User: The target is an S-adenosylmethionine-dependent methyltransferase from Streptomyces, and the binder is a minibinder.
Target sequence: MLLEPPETHEGQDVFDDEFIQVPVIARVVGGHKGRRDDYKGDVESIIRVAPSIPVSALQGIEAFSHVEVTWHFSLGSDADIELEPRSPRDNPDWPATGGLAHRNHRRPARIATSFPRLLRVEGRDLHVVDLDADDGTPVIDLAPVFGEMLPRGPMHQPEWPTDMLRNYWKSAKDRPHP
Starting binder sequence: NNFVFYDMDDEKEVEIPGDTEEERLENYLRYRRRQKEKAGVKFTPGKERRVTRAFEREEAARRQ

Structure prediction before any mutation:
């Protein structure tokens, strides 16, 4: 019989049950310095692949216009994780939303995914634009973007991410004040 | 030997005082509770355990 567990799970840390280890395969060099929520656009940075990975692992990746980058919020802490509903950016005008429905540092694995444009590859260095991870950020996975792996079918979202992110990809050069 | 961490919400480095590891942990828990309560979220026993484990892991890393 598939019974749901008792309500004794309140306050339990879900990831106490199981962890996996993943390697840091690259690091972000340059780009953002961890000070801005918006105006992330048109910033160049480098994804530098770890020395333990052979350069030939990158062979062929330059034929793709974009890469999918999975990275870790290294400046944060597991103490930041918030699984229960919380307002996006703590803005009371936006609905309190569960931790898995946010795309922020409070997620249980503290990872994010970005889809920067690949400019060129030089040795272990992938030069990209629009990678919204800070300088020094560890990268745990890197893959070319295939059109077939993008979301299929019509997409919908509530208004709050559209509202929240209206200035997110505006050019960093156009930011009003420091 | 204060405990130092980066506060992602305030975007600044924070220093937690204490002469012993136990004092630093207690002060860190007080800080994290205050931050979560300001954000309107409960500081449950499970969250307290997660914060405690994060502190212990981060303190151990500083000693090595």
């Amino acid at each position: 019989m598939l019974l749901e567990p008792p309500e004794t799970h309140e306050g339990q840390d879900v990831f106490d049950d199981e962890f996996i280890q993943v390697p840091v395969i690259a690091r972000v060099v340059g780009g953002h310095k961890g000070r801005r929520d918006d105006y992330k656009g048109d910033v160049e940075s480098i994804i530098r692949v770890a020395p333990s990975i052979p350069v030939s692992a990158l062979q062929g990746i330059e034929a793709f216009s974009h890469v999918e980058v999975t990275w870790h919020f290294s400046l944060g802490s597991d103490a930041d994780i918030e699984l229960e509903p919380r307002s996006p950016r703590d803005n009371p005008d936006w609905p309190a939303t569960g931790g898995l429905a946010h795309r922020n540092h409070r997620r249980p694995a503290r990872i994010a995914t970005s889809f920067p444009r690949l400019l060129r590859v030089e040795g272990r260095d992938l030069h990209v634009v629009d990678l919204d991870a800070d300088d020094g950020t560890p990268v745990i996975d890197l893959a070319p973007v295939f059109g077939e792996m993008l979301p299929r079918g019509p997409m919908h979202q509530p208004e709050w991410p559209t509202d929240m992110l209206r200035n997110y990809w505006k050019s960093a050069k156009d930011r009003p004040h420091p | 030997n204060n405990f130092v961490f980066y506060d992602m919400d305030d975007e600044k480095e924070v220093e937690i005082p204490g002469d012993t590891e136990e004092e630093r942990l207690e002060n860190y828990l007080r800080y994290r509770r205050r931050q979560k309560e300001k954000a309107g979220v409960k500081f449950t026993p499970g969250k307290e355990r997660r914060v405690t484990r994060a502190f212990e892991r981060e303190e151990a890393a500083r000693r090595q």
The structures of target and binder together are computed models, and the binding outcomes are predictions drawn from them, not measurements. The first candidate carries Arg32→Trp/Thr52→Ile, with Arg32 on the binder's helix 1 and Thr52 on its helix 2. How does it fare against the starting design as the baseline?

Model: It ranks worse, so the baseline stays. Arg32 lies against the target's Ala79 and forms a salt bridge with its Asp80. Trp32 keeps the Ala79 contact but, being uncharged, loses the salt bridge. Position 52 has no steady target contact before or after. Elsewhere, the binder's Arg53 gains contacts with the target's Phe19 and Asp78, while Glu58 loses a hydrogen bond to Ser77. With gains and losses mixed, the contacts don't settle which change costs most.

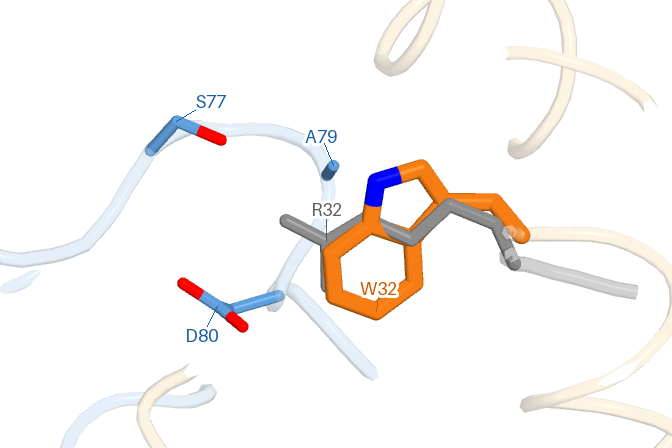
Close-up of the binder's Arg32→Trp, with the old side chain gray, the new one orange and the target's Ser77, Ala79 and Asp80 blue. In every panel, a dashed line is a polar contact in that particular model; the discussion ignores those that don't recur across predictions.

User: Next is Arg32→Leu/Gly46→Lys on the same baseline. Gly46 is at the start of helix 2. What happens?

Model: This candidate ranks far worse, and the baseline stays. The model finds no trustworthy placement for it, so its new contacts can't be read. What is at stake at position 32 is the contact with the target's Ala79 and the salt bridge with Asp80; Gly46 has no steady target contact. Leu can't replace Arg's charge, which may contribute, but the Lys46 mutation could equally be responsible.

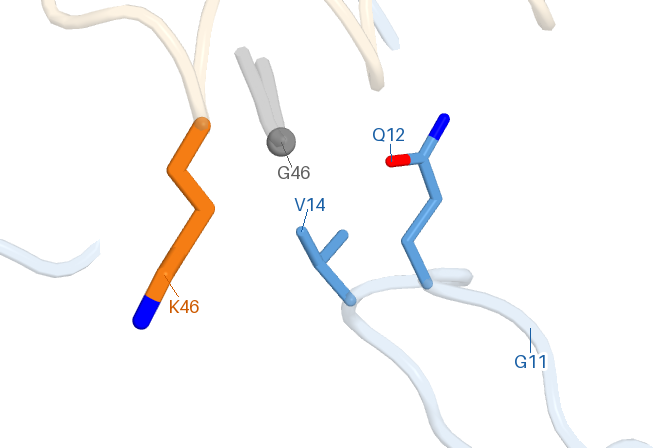
Close-up of the binder's Gly46→Lys beside the target's Gly11, Gln12 and Val14.

User: What about a smaller residue there, Gly46→Ser, joined with Arg57→Ile further along helix 2?

Model: The predicted ranking is essentially unchanged, so the baseline is kept. Ser46, like Gly46, makes no steady target contact. Arg57 gives up a salt bridge with the target's Asp78, and Ile57 puts nothing in its place. That this loss brings no visible penalty suggests the salt bridge adds little, unless Ser46 is quietly compensating.

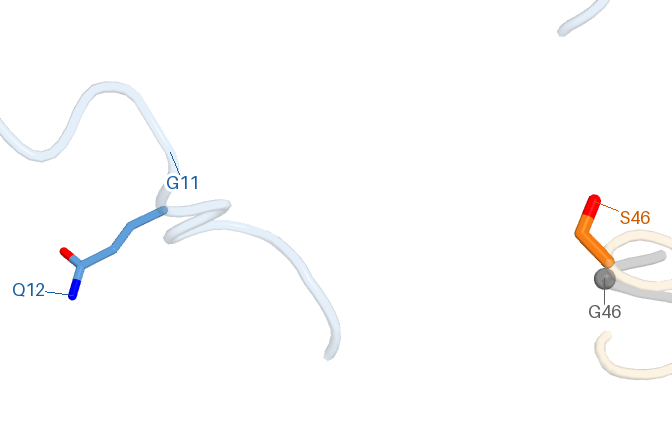
Close-up of the binder's Gly46→Ser beside the target's Gly11 and Gln12.

User: Now Arg32→Ser/Pro45→Asp. Pro45 is next to Gly46, where helix 2 begins. Does the baseline survive?

Model: It does: the candidate is predicted to destabilize the complex strongly. Again there is no dependable pose from which to read new contacts. In the baseline, Arg32 reaches the target's Ala79 and Asp80, while Pro45 has no steady target contact. Ser is small and uncharged, so it probably can't stand in for Arg32, but the share due to Asp45 is unknown.

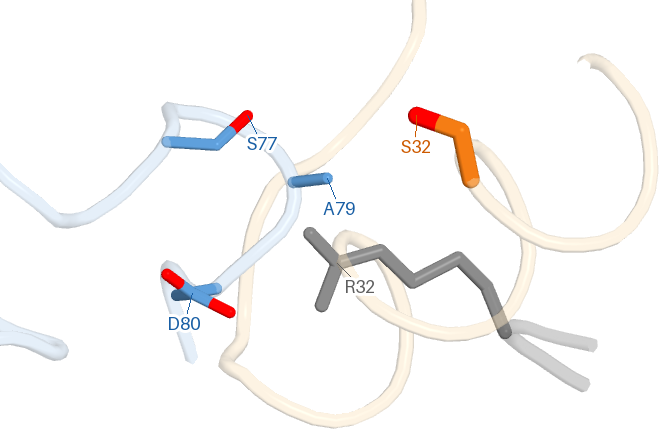
Close-up of the binder's Arg32→Ser, laid onto the earlier design's pose, with the target's Ser77, Ala79 and Asp80.

User: The next candidate keeps the positive charge at two positions: Arg32→Lys/Arg50→Lys, on helices 1 and 2. How does that rank?

Model: Far worse, so the baseline remains. In it, Arg32 contacts the target's Ala79 and Asp80, while Arg50 forms a salt bridge with Asp13 and lies against Phe15, Asp78 and Ile81. The double Lys version yields no reliable pose. Since both mutations preserve charge, a positive charge alone seems not to be enough for at least one of these positions; the pair doesn't reveal which.

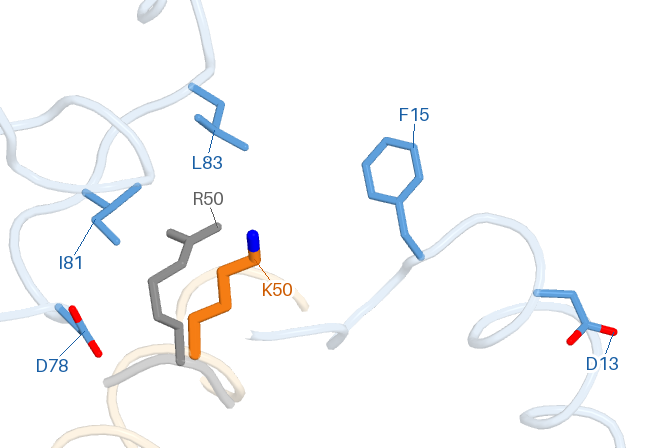
Close-up of the binder's Arg50→Lys with the target's Asp13, Phe15, Asp78, Ile81 and Leu83.

User: Consider Asp9→Glu/Arg32→Gln. Asp9 is in a loop near the binder's first strand. Is the longer acid tolerated alongside Gln32?

Model: Not in this combination: the candidate ranks far worse and the baseline stands. Asp9 has salt bridges with the target's Arg86 and Arg106, despite sitting near the like-charged Asp90. Glu9 keeps Arg106 and the Asp90 clash of charge, but loses Arg86. Gln32 only grazes Ala79 and no longer pairs with Asp80. The binder's Lys36 and Glu58 also lose their contacts with Glu82 and Ser77. Fewer charge pairs probably weaken the complex, though neither mutation can be blamed alone.

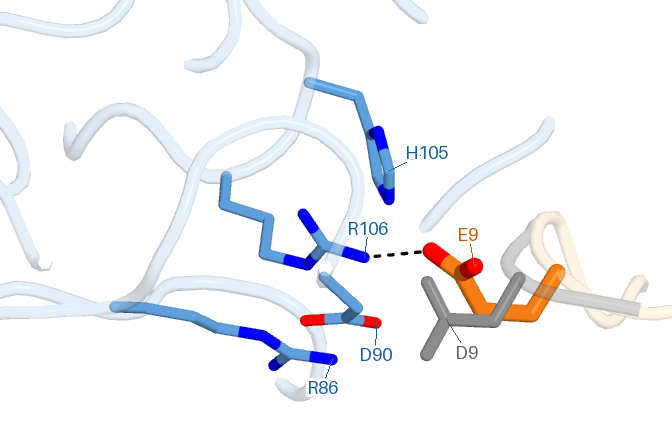
Close-up of the binder's Asp9→Glu with the target's Arg86, Asp90, His105 and Arg106.

User: Then Glu11→Asp/Arg49→Met, one on strand 2 and the other on helix 2?

Model: It ranks worse, and the baseline holds. Glu11 makes slight contact with the target's Arg35, and Asp11 rests against it more firmly. Arg49 hydrogen-bonds to the backbone of Gly11, whereas Met49 gives that up and lies against Val14. The binder's Arg50 gains a hydrogen bond to Asp13's backbone, while Glu58 loses Ser77. Exchanging a polar contact for a greasy one at position 49 may be part of the cost, but Asp11 isn't excluded.

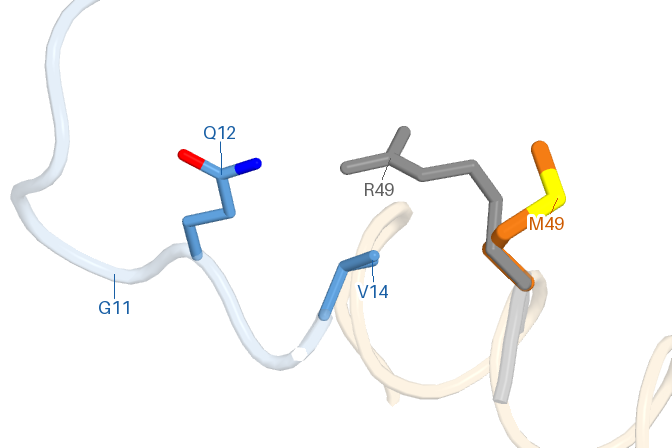
Close-up of the binder's Arg49→Met with the target's Gly11, Gln12 and Val14.

User: Met8→Phe/Glu58→Tyr puts in two aromatics, one in the loop beside Asp9 and one on helix 2. Does that help?

Model: No, it is predicted to destabilize the complex by a large margin, so the baseline is unchanged. Phe8 keeps Met8's contacts with the target's Leu75, Gly76 and His105 and adds Arg35. Tyr58, however, loses Glu58's hydrogen bond to Ser77. Salt bridges from the binder's Lys36 to Glu82 and Lys47 to Glu84 vanish too, as does Ala54's contact with Asp78. The bulkier side chains may disturb the surrounding fit, but the contacts can't say which one does.

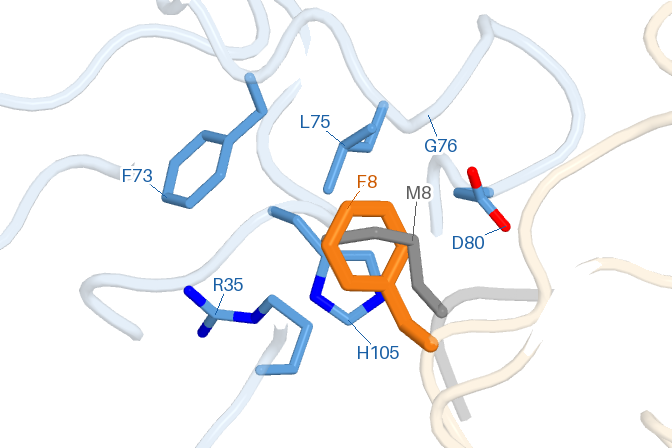
Close-up of the binder's Met8→Phe with the target's Arg35, Phe73, Leu75, Gly76, Asp80 and His105.

User: What does Glu11→Lys/Arg57→Ala do, reversing the charge on strand 2 and trimming helix 2?

Model: It ranks better and becomes the new baseline. Where Glu11 only brushes the target's Arg35, Lys11 lies against Arg35 and Arg36, forms a salt bridge with Asp37, and hydrogen-bonds to Arg35 through its own backbone. Ala57 drops the salt bridge with Asp78. The new charge pair with Asp37 plausibly helps, although the benefit belongs to the pair of mutations as tested.

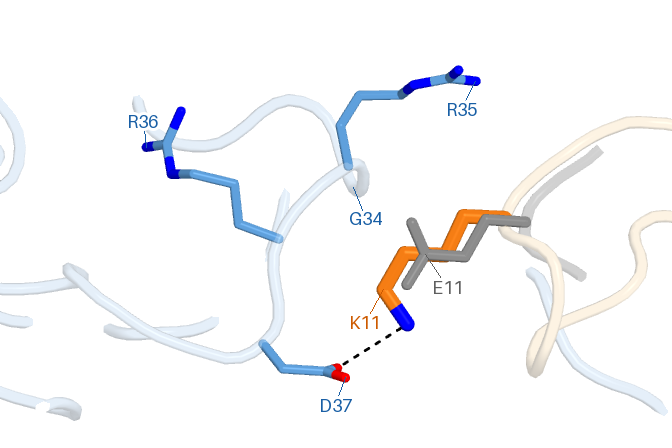
Close-up of the binder's Glu11→Lys with the target's Gly34, Arg35, Arg36 and Asp37.

User: On that new baseline, Arg32→Trp returns, this time with Asp7→Ser on strand 1. Is the result the same as before?

Model: No, this time the candidate ranks better and becomes the baseline. Trp32 lies against both the target's Ala79 and Asp80, replacing Arg32's salt bridge with broader nonpolar contact. Position 7 has no steady target contact either way. The binder's Asp9 moves away from Asp90 but near Asp80, another like charge; Lys11 loses Arg35, and Glu58's hydrogen bond to Ser77 goes. The large aromatic may suit this patch, but its earlier setback with Ile52 shows that the partner mutation or the background matters.

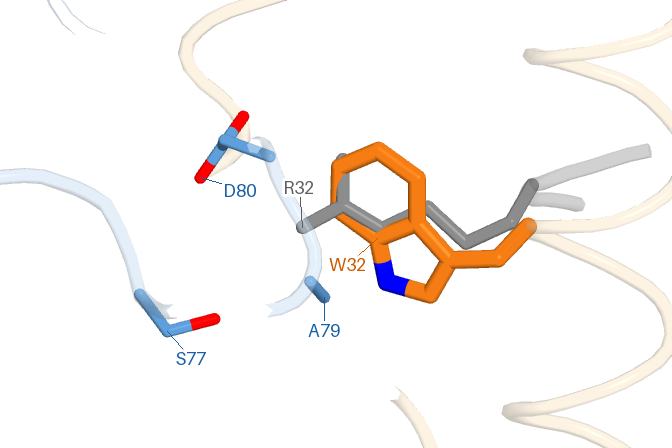
Close-up of the binder's Arg32→Trp with the target's Ser77, Ala79 and Asp80.

User: Next comes Lys42→Pro/Glu58→Leu. Lys42 is in the loop between the two helices. What do the predictions say?

Model: They place it far below the baseline, which stays. Lys42 forms a salt bridge with the target's Glu10, and Glu58 now touches Ser77 only lightly. No convincing pose emerges for the mutant. Pro42 can't supply the lost charge and may also stiffen the loop, but Leu58's part can't be separated.

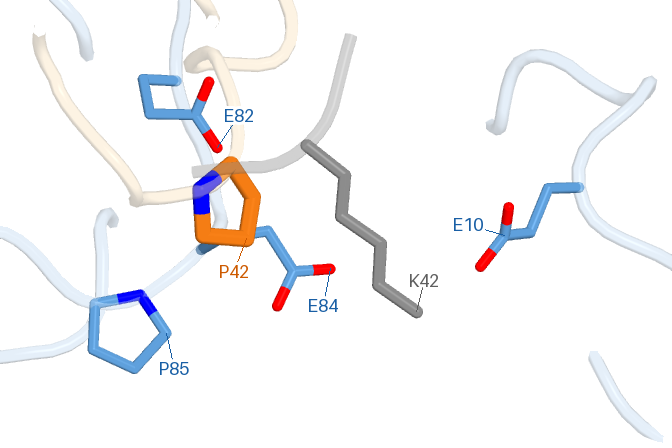
Close-up of the binder's Lys42→Pro, laid onto the earlier design's pose, with the target's Glu10, Glu82, Glu84 and Pro85.

User: And Val51→Ala/Glu58→Lys, both on helix 2?

Model: That ranks worse, leaving the baseline in place. Ala51 still lies against the target's Ala79, as Val51 does, but offers a smaller nonpolar surface, which may weaken the contact. Lys58 loses the light touch on Ser77. The binder's Lys11 regains a salt bridge with Asp37, while Lys36 comes near the like-charged Arg106. The separate costs remain unknown.

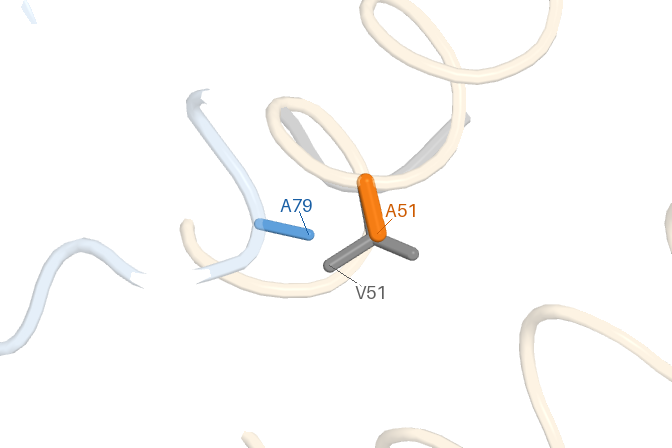
Close-up of the binder's Val51→Ala with the target's Ala79.

User: Asp9→Tyr/Tyr28→Trp changes the loop again, along with a helix 1 aromatic. Where does it land?

Model: Far below the baseline, which is retained. Asp9 holds a salt bridge with the target's Arg106, though it sits near Asp80. Tyr9 merely skims Asp80, Arg86, Asp90 and Arg106. Trp28 has firmer contact with Ala79 than Tyr28, and Lys11 pairs with Asp37, yet the binder's Arg50 loses Asp78. Losing the negative charge at position 9 is a likely cost, with Trp28's effect left open.

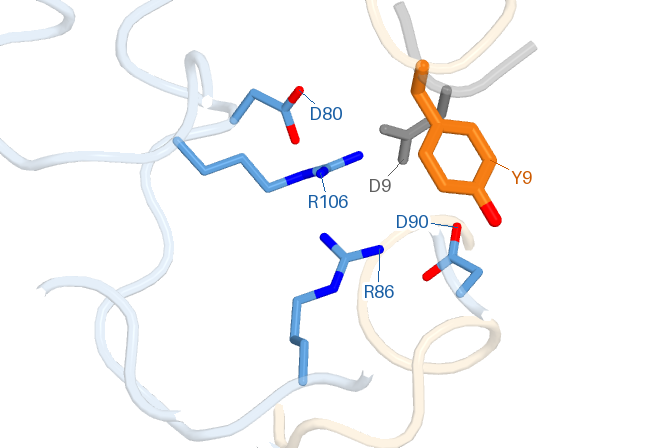
Close-up of the binder's Asp9→Tyr with the target's Asp80, Arg86, Asp90 and Arg106.

User: How about Met8→Gln/Lys11→Leu, making one position polar and the other greasy?

Model: The candidate is predicted to destabilize the complex strongly; the baseline stays. The binder shifts on the target. Met8's contacts with Leu75, Gly76 and His105 shrink to Gln8's faint touches on Gly34, Leu75 and Asp134. Lys11, which lightly meets Asp37, becomes a Leu lying against Gly76. Tyr6, Tyr28 and Glu58 gain contacts with His105, Ala79 and Ser77, but Asp9 loses its salt bridge with Arg106. Polar Gln probably suits the Leu75 surface less well than Met, though Leu11 may also drive the shift.

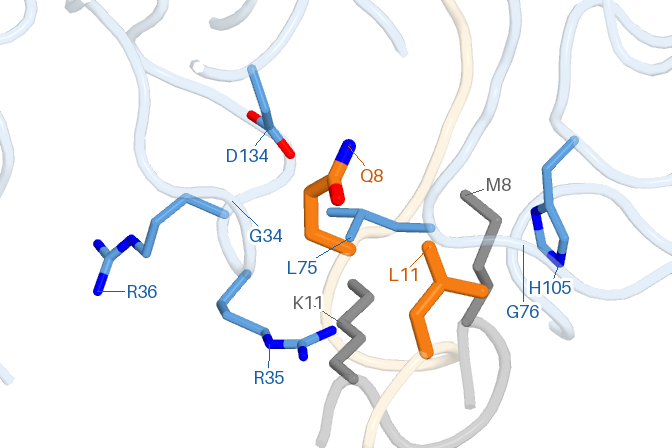
Close-up of the binder's Met8→Gln/Lys11→Leu, with the old binder laid onto the new pose, and the target's Gly34, Arg35, Arg36, Leu75, Gly76, His105 and Asp134.

User: Then Pro45→Ser/Gly46→Asn, back at the start of helix 2?

Model: It ranks far worse, so the baseline is kept. There, Pro45 rests against the target's Glu10, and Gly46 shares a backbone-to-backbone hydrogen bond with the same residue. The mutant has no reliable pose to compare. Asn's added bulk could disturb that close approach, but Ser45 might be at fault instead.

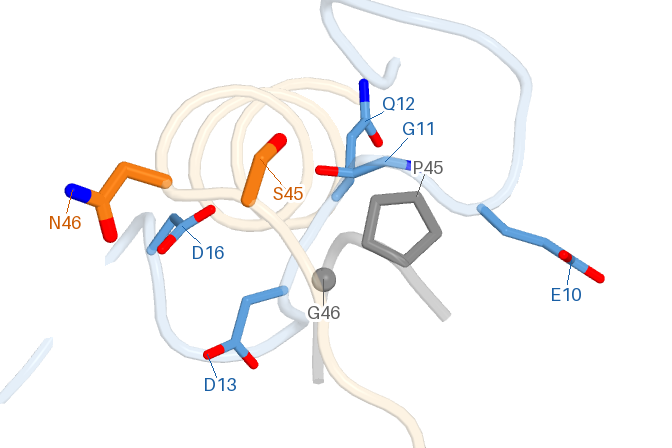
Close-up of the binder's Pro45→Ser/Gly46→Asn, laid onto the earlier design's pose, with the target's Glu10, Gly11, Gln12, Asp13 and Asp16.

User: What of Lys36→Ala/Glu56→Arg, on helices 1 and 2?

Model: It is predicted to stabilize the complex and becomes the new baseline. This is surprising from the contacts: Lys36 hydrogen-bonds to the backbones of the target's Ala79 and Ile81 and pairs with Glu82, while Ala36 reaches nothing. Lys36 also sits near the like-charged Arg86, and removing that repulsion may help. Position 56 has no steady contact either way. The binder's Tyr28, Val41 and Thr44 gain Ala79, Arg86 and Glu84, but Lys47, Arg50 and Arg53 lose Glu82, Asp78 and Asp13.

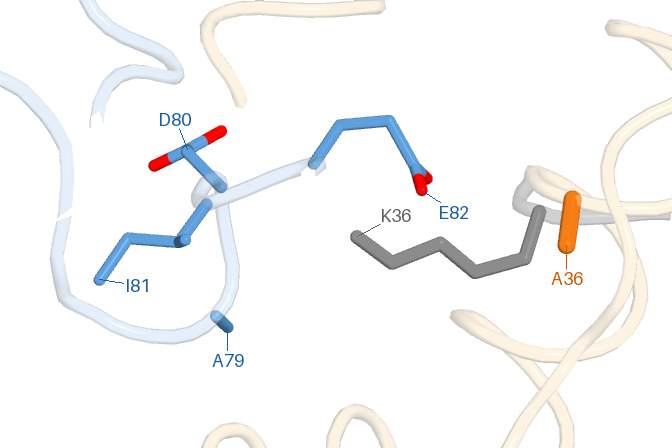
Close-up of the binder's Lys36→Ala with the target's Ala79, Asp80, Ile81 and Glu82.

User: Which design is best overall?

Model: The last one, carrying Asp7→Ser/Glu11→Lys/Arg32→Trp/Lys36→Ala/Glu56→Arg/Arg57→Ala, is predicted to be far better than the starting design.
Best binder sequence: NNFVFYSMDDKKEVEIPGDTEEERLENYLRYWRRQAEKAGVKFTPGKERRVTRAFRAEEAARRQ

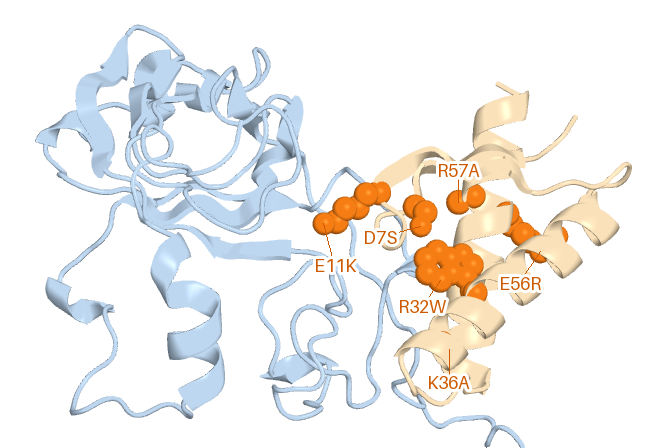
The whole final complex, with the target pale blue, the binder pale orange and the side chains that differ from the start shown as orange spheres.

User: What, then, does this target want from a binder?

Model: The predictions favor a nonpolar core flanked by well-placed charges. Around the target's Ala79, they favor Trp32, Tyr28 and Val51. Leu, Ser, Lys and Gln at position 32 all appear in far worse candidates, though always with a partner, and Trp itself succeeds in only one of its two settings. Met8 suits Leu75, Gly76 and His105; neither Phe nor Gln improves on it in the pairs tried.

For charge, they favor keeping Asp9 to pair with Arg106, since candidates with Glu or Tyr there fall far behind. On helix 2, Arg49, Arg50 and Arg53 reach Asp17, the Ile81 and Leu83 surface, and Phe19 with Asp78, while Lys47 hydrogen-bonds to the backbones of Ala79 and Ile81. Lys11 arrives with an improvement, but its contact with Asp37 comes and goes.

Not every charge pair is worth defending: the salt bridges of Arg57 and Lys36 disappear in candidates that hold level or improve. The safer course is to avoid Pro42 and to leave Pro45 and Gly46 alone, although Ser46 is tolerated in one pair. Because every candidate combines two mutations, these are leanings to test singly, not settled rules.